The target was a glutaredoxin from Thermodesulfobacteriota, one of a family of small thiol-based redox proteins, and the binder was a 126-residue nanobody.

Target sequence: MALEIRIYTLSTCSHCKAAKEFLNECGASYDCIELDLLAGEERVDRLNEVIRYNPSISFPTILVGDEVIVGFQEQRLREVLEL

Starting nanobody: DVQLVESGGGLVQAGGSLRVSCAASGRTSSLYYVGWFRQAPGKEREFVAAIYWRTGRTYYADSVKGRFTISRDSAKNTVYLQMNSLKPEDTAVYYCAAVLDDDDDDNDVGVEYKYWGQGTQVTVSS

Here is the predicted structure of the unmutated complex.
Amino acid sequence: MALEIRIYTLSTCSHCKAAKEFLNECGASYDCIELDLLAGEERVDRLNEVIRYNPSISFPTILVGDEVIVGFQEQRLREVLEL
Amino acid sequence: DVQLVESGGGLVQAGGSLRVSCAASGRTSSLYYVGWFRQAPGKEREFVAAIYWRTGRTYYADSVKGRFTISRDSAKNTVYLQMNSLKPEDTAVYYCAAVLDDDDDDNDVGVEYKYWGQGTQVTVSS
């Protein structure tokens, strides 16, 4: 079963851009949710998702299967993705 | 903008209790999340607890679950952190922080803890 990857980002966050670049270079397929580009109830719902996994509300917040990775932790991502 | 002022810190013996408060002023009608963070000397700041302003739902770090309680008084725009069964490891500066939510549909609505207080020192002696 392939691991599902979701990344929560802000459009102005350099570490978020770095994390997406890393995932792209790895050929990973991921779902990107860029909160500051959302509005209304969708933004509320996605922020509540972030808080459930990362109450500090910091970006990027990366979900890989059951693992939560806070910030762009390249070595941790390599380990979880078995790279 | 919102201003946050912490109070109630002090010295307490291990096993004791202390309540810290965070008074909010300014754009308090826009409060969305209010939380407590702490930072011990030589350590990174860590999350302690948060409250979702709309419903009162609370969130806690594992290290404080069962010992700390976050609450609020909406009429006073004040958030409390009741700290029971204190340990020397709880010694830190405690910071109040807030996420604001604008009712507008623009991309400038708060998605992070942008507003912070000055902190209040909590010291737990053995």
């Amino acid at each position: 079963m392939a691991l599902e990857i979701r990344i929560y980002t802000l459009s102005t966050c350099s570490h978020c851009k770095a994390a997406k670049e890393f995932l792209n270079e790895c050929g990973a397929s991921y779902d990107c949710i860029e909160l500051d580009l959302l509005a209304g109830e969708e933004r509320v719902d996605r922020l509540n998702e972030v808080i459930r996994y990362n109450p500090s509300i910091s970006f990027p917040t990366i979900l890989v299967g059951d693992e939560v990775i806070v910030g762009f932790q390249e070595q941790r991502l390599r380990e979880v993705l078995e790279l | 903008d919102v201003q946050l002022v912490e109070s109630g810190g002090g010295l307490v013996q291990a096993g004791g209790s202390l309540r810290v408060s965070c008074a909010a002023s300014g754009r308090t009608s826009s409060l969305y999340y209010v939380g407590w963070f702490r930072q011990a000397p030589g350590k990174e700041r860590e999350f302690v607890a948060a409250i979702y302003w709309r419903t009162g739902r609370t969130y806690y770090a594992d290290s404080v679950k069962g010992r700390f309680t976050i609450s609020r008084d909406s009429a006073k725009n004040t958030v409390y952190l009741q700290m029971n069964s204190l340990k020397p490891e709880d010694t830190a500066v405690y910071y109040c922080a807030a996420v604001l939510d604008d009712d507008d549909d623009d991309n400038d609505v708060g998605v992070e803890y942008k507003y912070w207080g000055q902190g209040t020192q909590v010291t737990v002696s053995s």

The site combined the target's helical residues Leu35, Asp36, Arg43, Val44, Leu47, Asn48, Ile51 and Arg52 with loop residues Leu10, Ala39, Gly40, Pro55, Ser56, Ile57 and Phe59. The nanobody approached it through all three complementarity-determining regions (CDRs), while its framework residues Phe37 and Phe47 rested on target Ser56 and Pro55, respectively. Numbering runs sequentially along each chain, and all changes were in the binder. Structures and outcomes alike came from computation, not experiment.

In round 1, p.Tyr33Phe/p.Asn107Tyr/p.Tyr113Ser was predicted to be harmful to binding. Tyr33 in CDR1 had lain against target Leu47 and Ile51 and hydrogen-bonded to Asn48. In CDR3, Tyr113 had covered target Ser56 and Ile57 and hydrogen-bonded to the Pro55 backbone, while Asn107 had no lasting partner. The variant could not be placed reliably, perhaps because serine cannot replace a ring's packing surface.

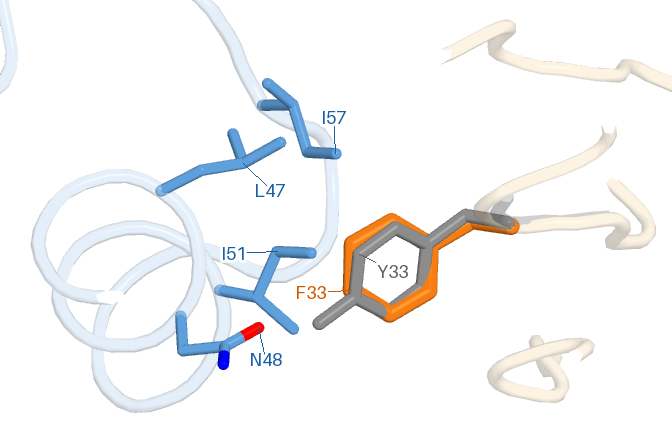
The p.Tyr33Phe change is overlaid on the earlier pose near Leu47, Asn48, Ile51 and Ile57, with the old side chain gray, the new one orange and target residues blue. Each close-up shows one of several predicted models, with close polar atoms joined by dashes; the text goes by what most predictions agree on, which may be fewer bonds.

In round 2, the p.Tyr33Ser/p.Asp105Tyr/p.Asp106Val variant lost to the starting design on predicted affinity. Neither CDR3 aspartate had held the target steadily, so the likeliest cost was removing the Tyr33 ring from target Leu47 and Ile51. No dependable pose was available to confirm this.

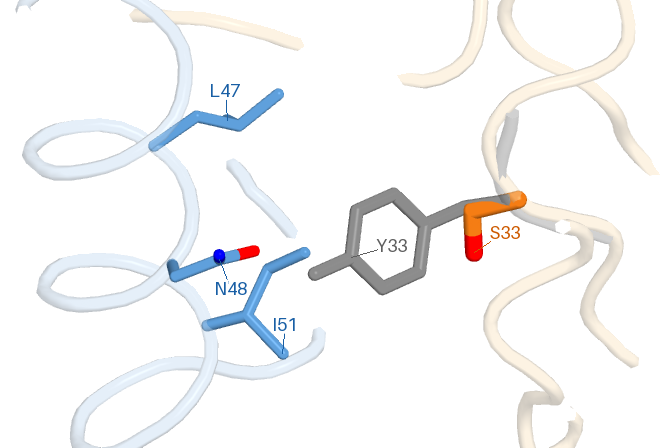
The p.Tyr33Ser change is superimposed on the earlier pose beside target Leu47, Asn48 and Ile51.

Round 3 evaluated p.Tyr32Asn/p.Tyr59Thr/p.Val109Ile, and the computed verdict was unfavorable. Tyr32 in CDR1 had covered target Val44 and Leu47, Tyr59 in CDR2 had met Ile51, and Val109 in CDR3 had held Arg43 through packing and a backbone hydrogen bond. The new arrangement was uncertain, but trading both rings for short polar groups plausibly uncovered hydrophobic surface.

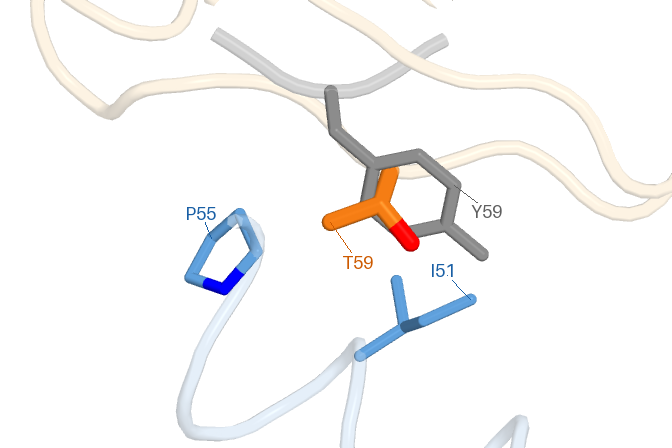
The p.Tyr59Thr change is shown with target Ile51 and Pro55.

Following p.Tyr32Arg/p.Asn107Pro/p.Asp108Ser in round 4, the complex was predicted to be less stable. Arginine brought a charge to the position facing target Val44 and Leu47, proline restricted the CDR3 backbone, and serine replaced an aspartate that had only grazed target Arg43. Without a trustworthy pose, these effects could not be separated.

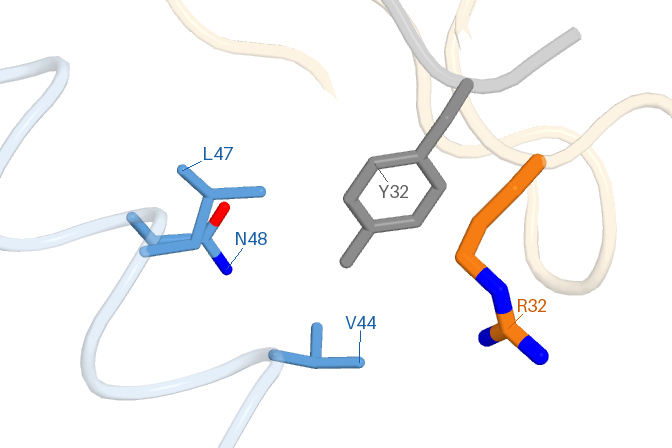
The p.Tyr32Arg change appears beside target Val44, Leu47 and Asn48.

The round 5 variant, p.Tyr52Lys/p.Asp108Glu/p.Val111Ser, engaged the modelled target less strongly than the starting design did. Tyr52 in CDR2 had merely brushed target Val44 and Asn48, and Asp108 was similarly peripheral. Val111 in CDR3, however, had nestled among target Leu10, Leu35 and Arg43. A small polar serine probably suited those surroundings poorly, although the variant's placement was unresolved.

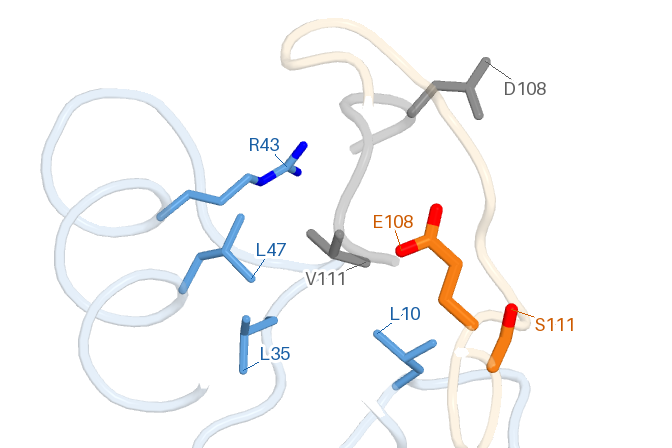
The p.Val111Ser/p.Asp108Glu changes are overlaid on the earlier pose with target Leu10, Leu35, Arg43 and Leu47.

In round 6, p.Tyr52His/p.Val111Phe was predicted to be beneficial to binding. Phe111 retained target Leu10 and Arg43 and exchanged Leu35 for Asp36, while His52 made no persistent contact. Elsewhere, binder Tyr32 gained a hydrogen bond to Asn48, Tyr59 reached Pro55, and Asp104 formed a salt bridge with Arg43. Tyr32 let go of Val44, and Tyr33 of Leu47. The gain may have reflected this wider resettling as much as either side chain. Both changes were carried forward into the best design so far.

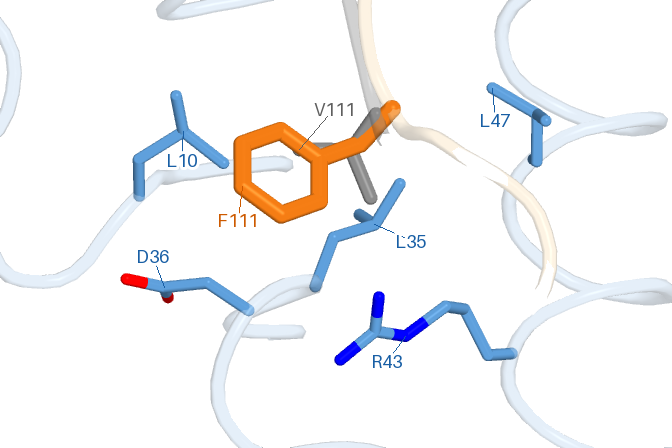
The p.Val111Phe change is shown among target Leu10, Leu35, Asp36, Arg43 and Leu47.

Against that design, the round 7 variant p.Asp104Trp/p.Phe111Tyr lost heavily on predicted affinity. Tryptophan could not reproduce the salt bridge to target Arg43, and tyrosine added a hydroxyl to the ring that had lain against Leu10, Asp36 and Arg43. Either could have contributed, as no credible pose emerged.

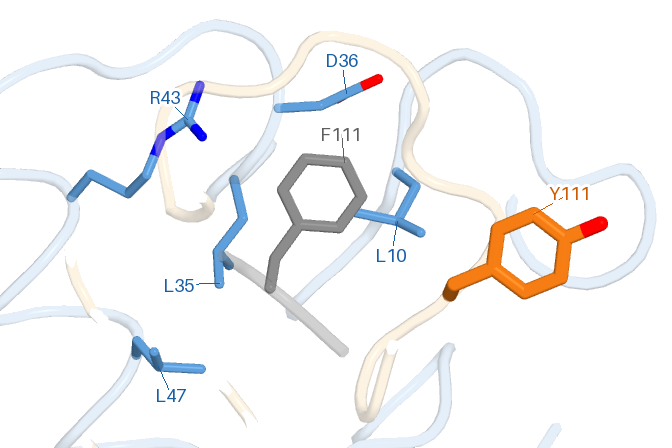
The p.Phe111Tyr change is set on the earlier pose near target Leu10, Leu35, Asp36, Arg43 and Leu47.

Round 8 assessed p.Tyr59Phe/p.Asp108Asn/p.Phe111Ser, and the prediction was strongly unfavorable. Tyr59, lying on target Ile51 and Pro55, lost its hydroxyl. Asp108, which by then leaned on target Ala39 and Arg43 and hydrogen-bonded to the Gly40 backbone, lost its charge. The pose was indeterminate, but serine at 111 again seemed a likely liability, offering little to the hydrophobic surface around target Leu10.

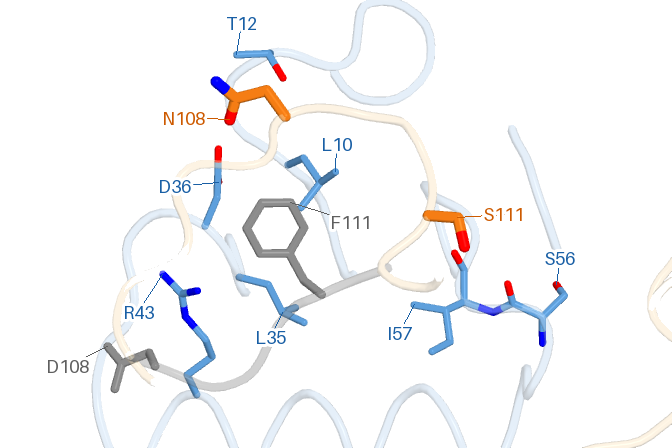
The p.Asp108Asn/p.Phe111Ser changes are superimposed on the earlier pose with target Leu10, Thr12, Leu35, Asp36, Arg43, Ser56 and Ile57.

After p.Asp106Gly/p.Gly110Tyr/p.Phe111Tyr in round 9, the computed complex was far less stable. Asp106 had lacked a steady partner, and Gly110 had just skimmed target Leu47. A ring at 110 may have crowded the target helix or distorted the loop presenting residue 111 to Leu10, though the model settled on no clear arrangement.

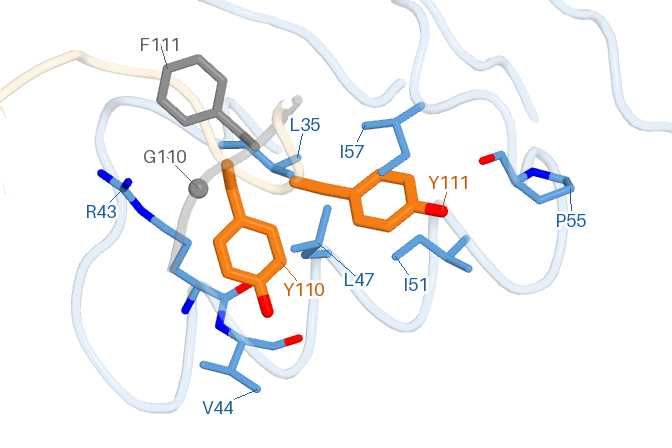
The p.Phe111Tyr/p.Gly110Tyr changes are overlaid on the earlier pose near target Leu35, Arg43, Val44, Leu47, Ile51, Pro55 and Ile57.

In round 10, the p.Tyr59Gln/p.Gly110Arg/p.Phe111Trp variant was expected to engage the target much less strongly than the best design so far. Glutamine removed the ring from target Ile51 and Pro55, while arginine and tryptophan added bulk near Leu47 and Leu10. Crowding and repulsion from target Arg43 were both conceivable, but the binding geometry remained doubtful.

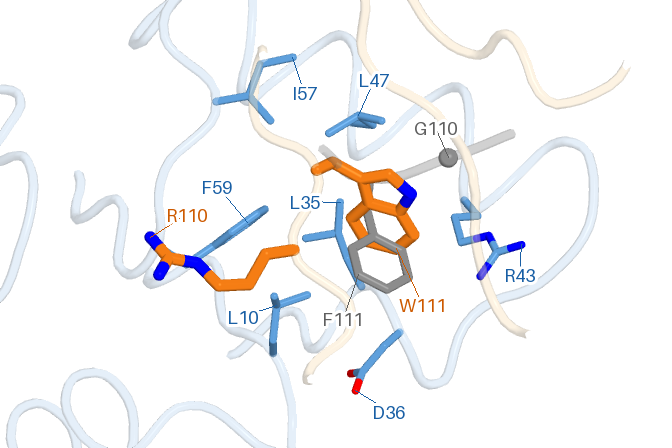
The p.Phe111Trp/p.Gly110Arg changes appear with target Leu10, Leu35, Asp36, Arg43, Leu47, Ile57 and Phe59.

In round 11, p.Tyr33Arg/p.Asp104Leu/p.Tyr113Asp was predicted to be very harmful to binding. It removed the salt bridge to target Arg43 and substituted charged groups for the rings facing Ile51 and Ile57. Burying charge against aliphatic side chains is costly, which may explain why no convincing pose was found.

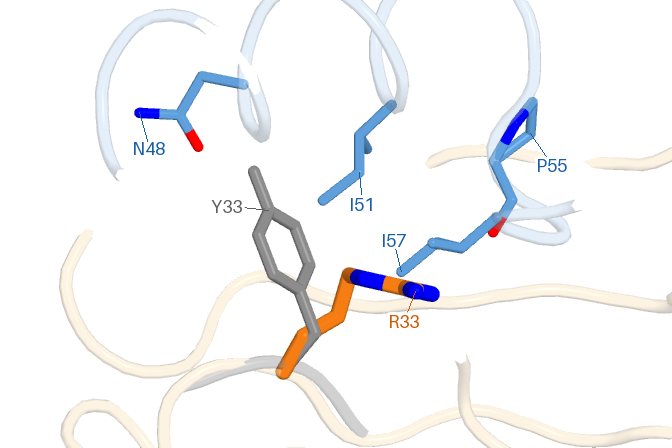
The p.Tyr33Arg change is set on the earlier pose beside target Asn48, Ile51, Pro55 and Ile57.

In round 12, the p.Tyr33Phe/p.Leu100Gly/p.Asp101Tyr variant won by a wide margin on predicted affinity. Phe33 gave up the hydrogen bond to target Asn48 but kept Ile51 and extended to Pro55 and Ile57, suggesting that a ring without a hydroxyl could settle further into this nonpolar patch. In CDR3, position 100 still had no steady contact, and Tyr101 lightly touched target Val44. Binder Tyr32 regained Val44, while the Asp104 salt bridge disappeared.

All three changes were carried forward. Phe33 had also been present in the weaker round 1 variant, so its accompanying changes mattered, and it could not be credited alone.

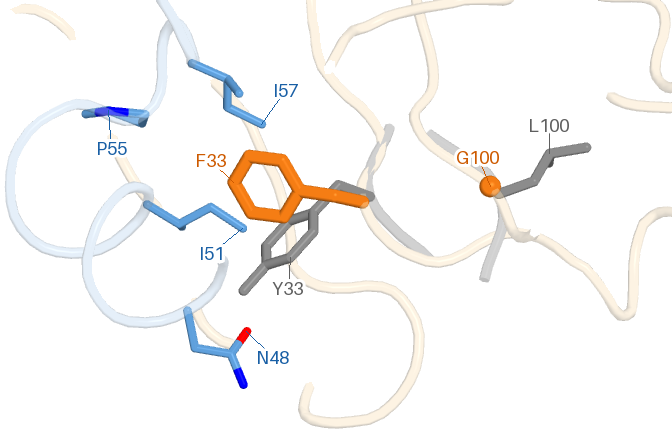
The p.Tyr33Phe/p.Leu100Gly changes are shown with target Asn48, Ile51, Pro55 and Ile57.

Round 13 tested p.Tyr32Leu/p.Asp108Gln/p.Phe111Ile against this design, and the computed call was unfavorable. Tyr32 had covered target Val44 and Leu47 and hydrogen-bonded to Asn48, whereas leucine only brushed the latter two. Gln108 lay against target Ala39 and Arg43 but lacked the hydrogen bond to Gly40. Ile111 kept the ring's partners and added Leu35, so the losses at 32 and 108 seemed the likelier cause.

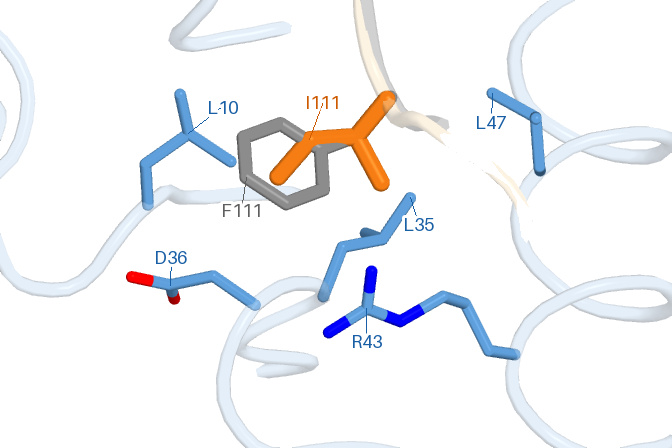
The p.Phe111Ile change appears among target Leu10, Leu35, Asp36, Arg43 and Leu47.

Following p.Gly110Val/p.Phe111Tyr in round 14, the modelled complex was less stable. Val110 still only skimmed target Leu47, and Tyr111 met Leu10, Asp36 and Arg43 as phenylalanine had. The contacts did not explain the decline, though backbone strain or a partly buried hydroxyl might have contributed.

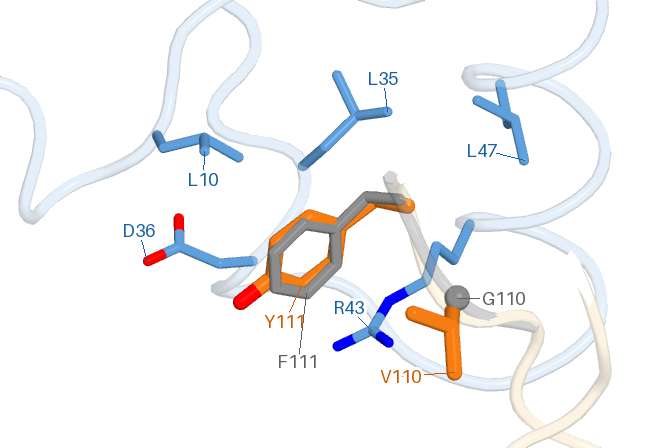
The p.Phe111Tyr/p.Gly110Val changes are shown near target Leu10, Leu35, Asp36, Arg43 and Leu47.

The round 15 variant, p.Tyr32Gly/p.Tyr101Phe/p.Asp108Phe, was predicted to engage the target far less strongly than the best design so far. Glycine removed the side chain spanning target Val44, Leu47 and Asn48, and Phe108 could not accept a hydrogen bond from target Gly40. These losses probably outweighed dropping the hydroxyl of the marginal Tyr101, but the pose was unreliable.

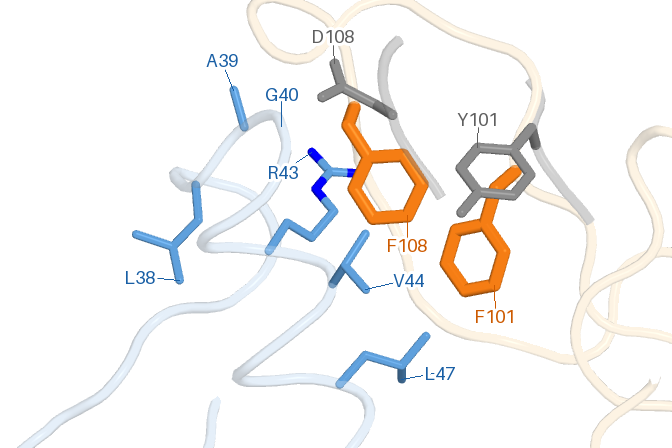
The p.Asp108Phe/p.Tyr101Phe changes are overlaid on the earlier pose with target Leu38, Ala39, Gly40, Arg43, Val44 and Leu47.

In round 16, p.His52Ile/p.Phe111Val/p.Tyr113Phe was predicted to be beneficial to binding. Ile52, like histidine, only grazed target Asn48. The restored Val111 kept target Leu10, Asp36 and Arg43 and recovered Leu35. Phe113 stayed on target Ser56 and Ile57 without the hydrogen bond to Pro55, suggesting that the ring mattered more than its hydroxyl. All three changes were retained, their individual shares unknown.

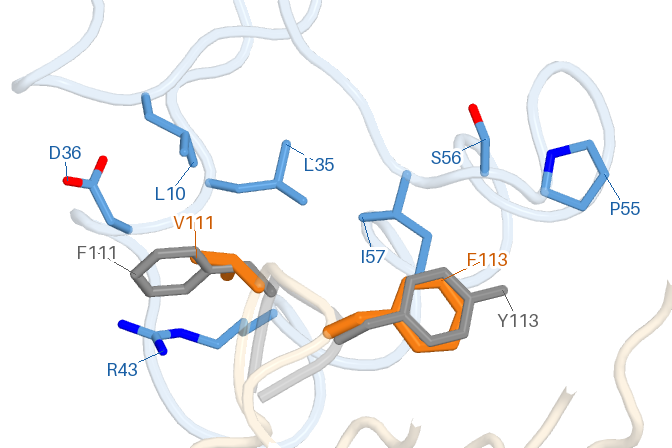
The p.Phe111Val/p.Tyr113Phe changes appear with target Leu10, Leu35, Asp36, Arg43, Pro55, Ser56 and Ile57.

This variant was the best overall, with a confidently modelled interface and much stronger predicted binding than the start. Its net changes were p.Tyr33Phe/p.Tyr52Ile/p.Leu100Gly/p.Asp101Tyr/p.Tyr113Phe.

Final nanobody: DVQLVESGGGLVQAGGSLRVSCAASGRTSSLYFVGWFRQAPGKEREFVAAIIWRTGRTYYADSVKGRFTISRDSAKNTVYLQMNSLKPEDTAVYYCAAVGYDDDDDNDVGVEFKYWGQGTQVTVSS

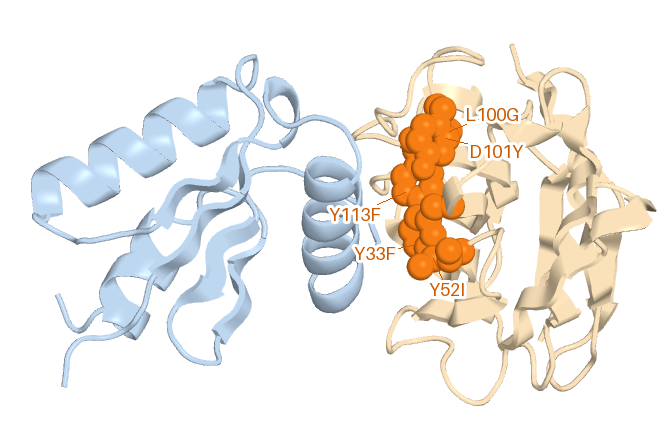
The whole final complex shows the target in pale blue, the binder in pale orange and side chains differing from the start as orange spheres.

The predictions favored aromatic cover over the target's Ile51 and Pro55 to Ile57 surface, supplied by binder Phe33, Tyr59 and Phe113 together with framework Phe37 and Phe47. They favored Tyr32 for combining packing on target Val44 and Leu47 with a hydrogen bond to Asn48. Around target Arg43, they favored Asp108 accepting a hydrogen bond from Gly40, Val109 lying along the helix, glycine at 110, and a nonpolar valine or phenylalanine at 111 against Leu10. The Asp104 salt bridge and the hydroxyls at 33 and 113 appeared dispensable.

Although changes were always made in combination, the predictions argued against replacing Tyr32, Tyr59 or Asp108, putting small polar or charged residues at 33 or 113, enlarging Gly110, and placing serine, tyrosine or tryptophan at 111.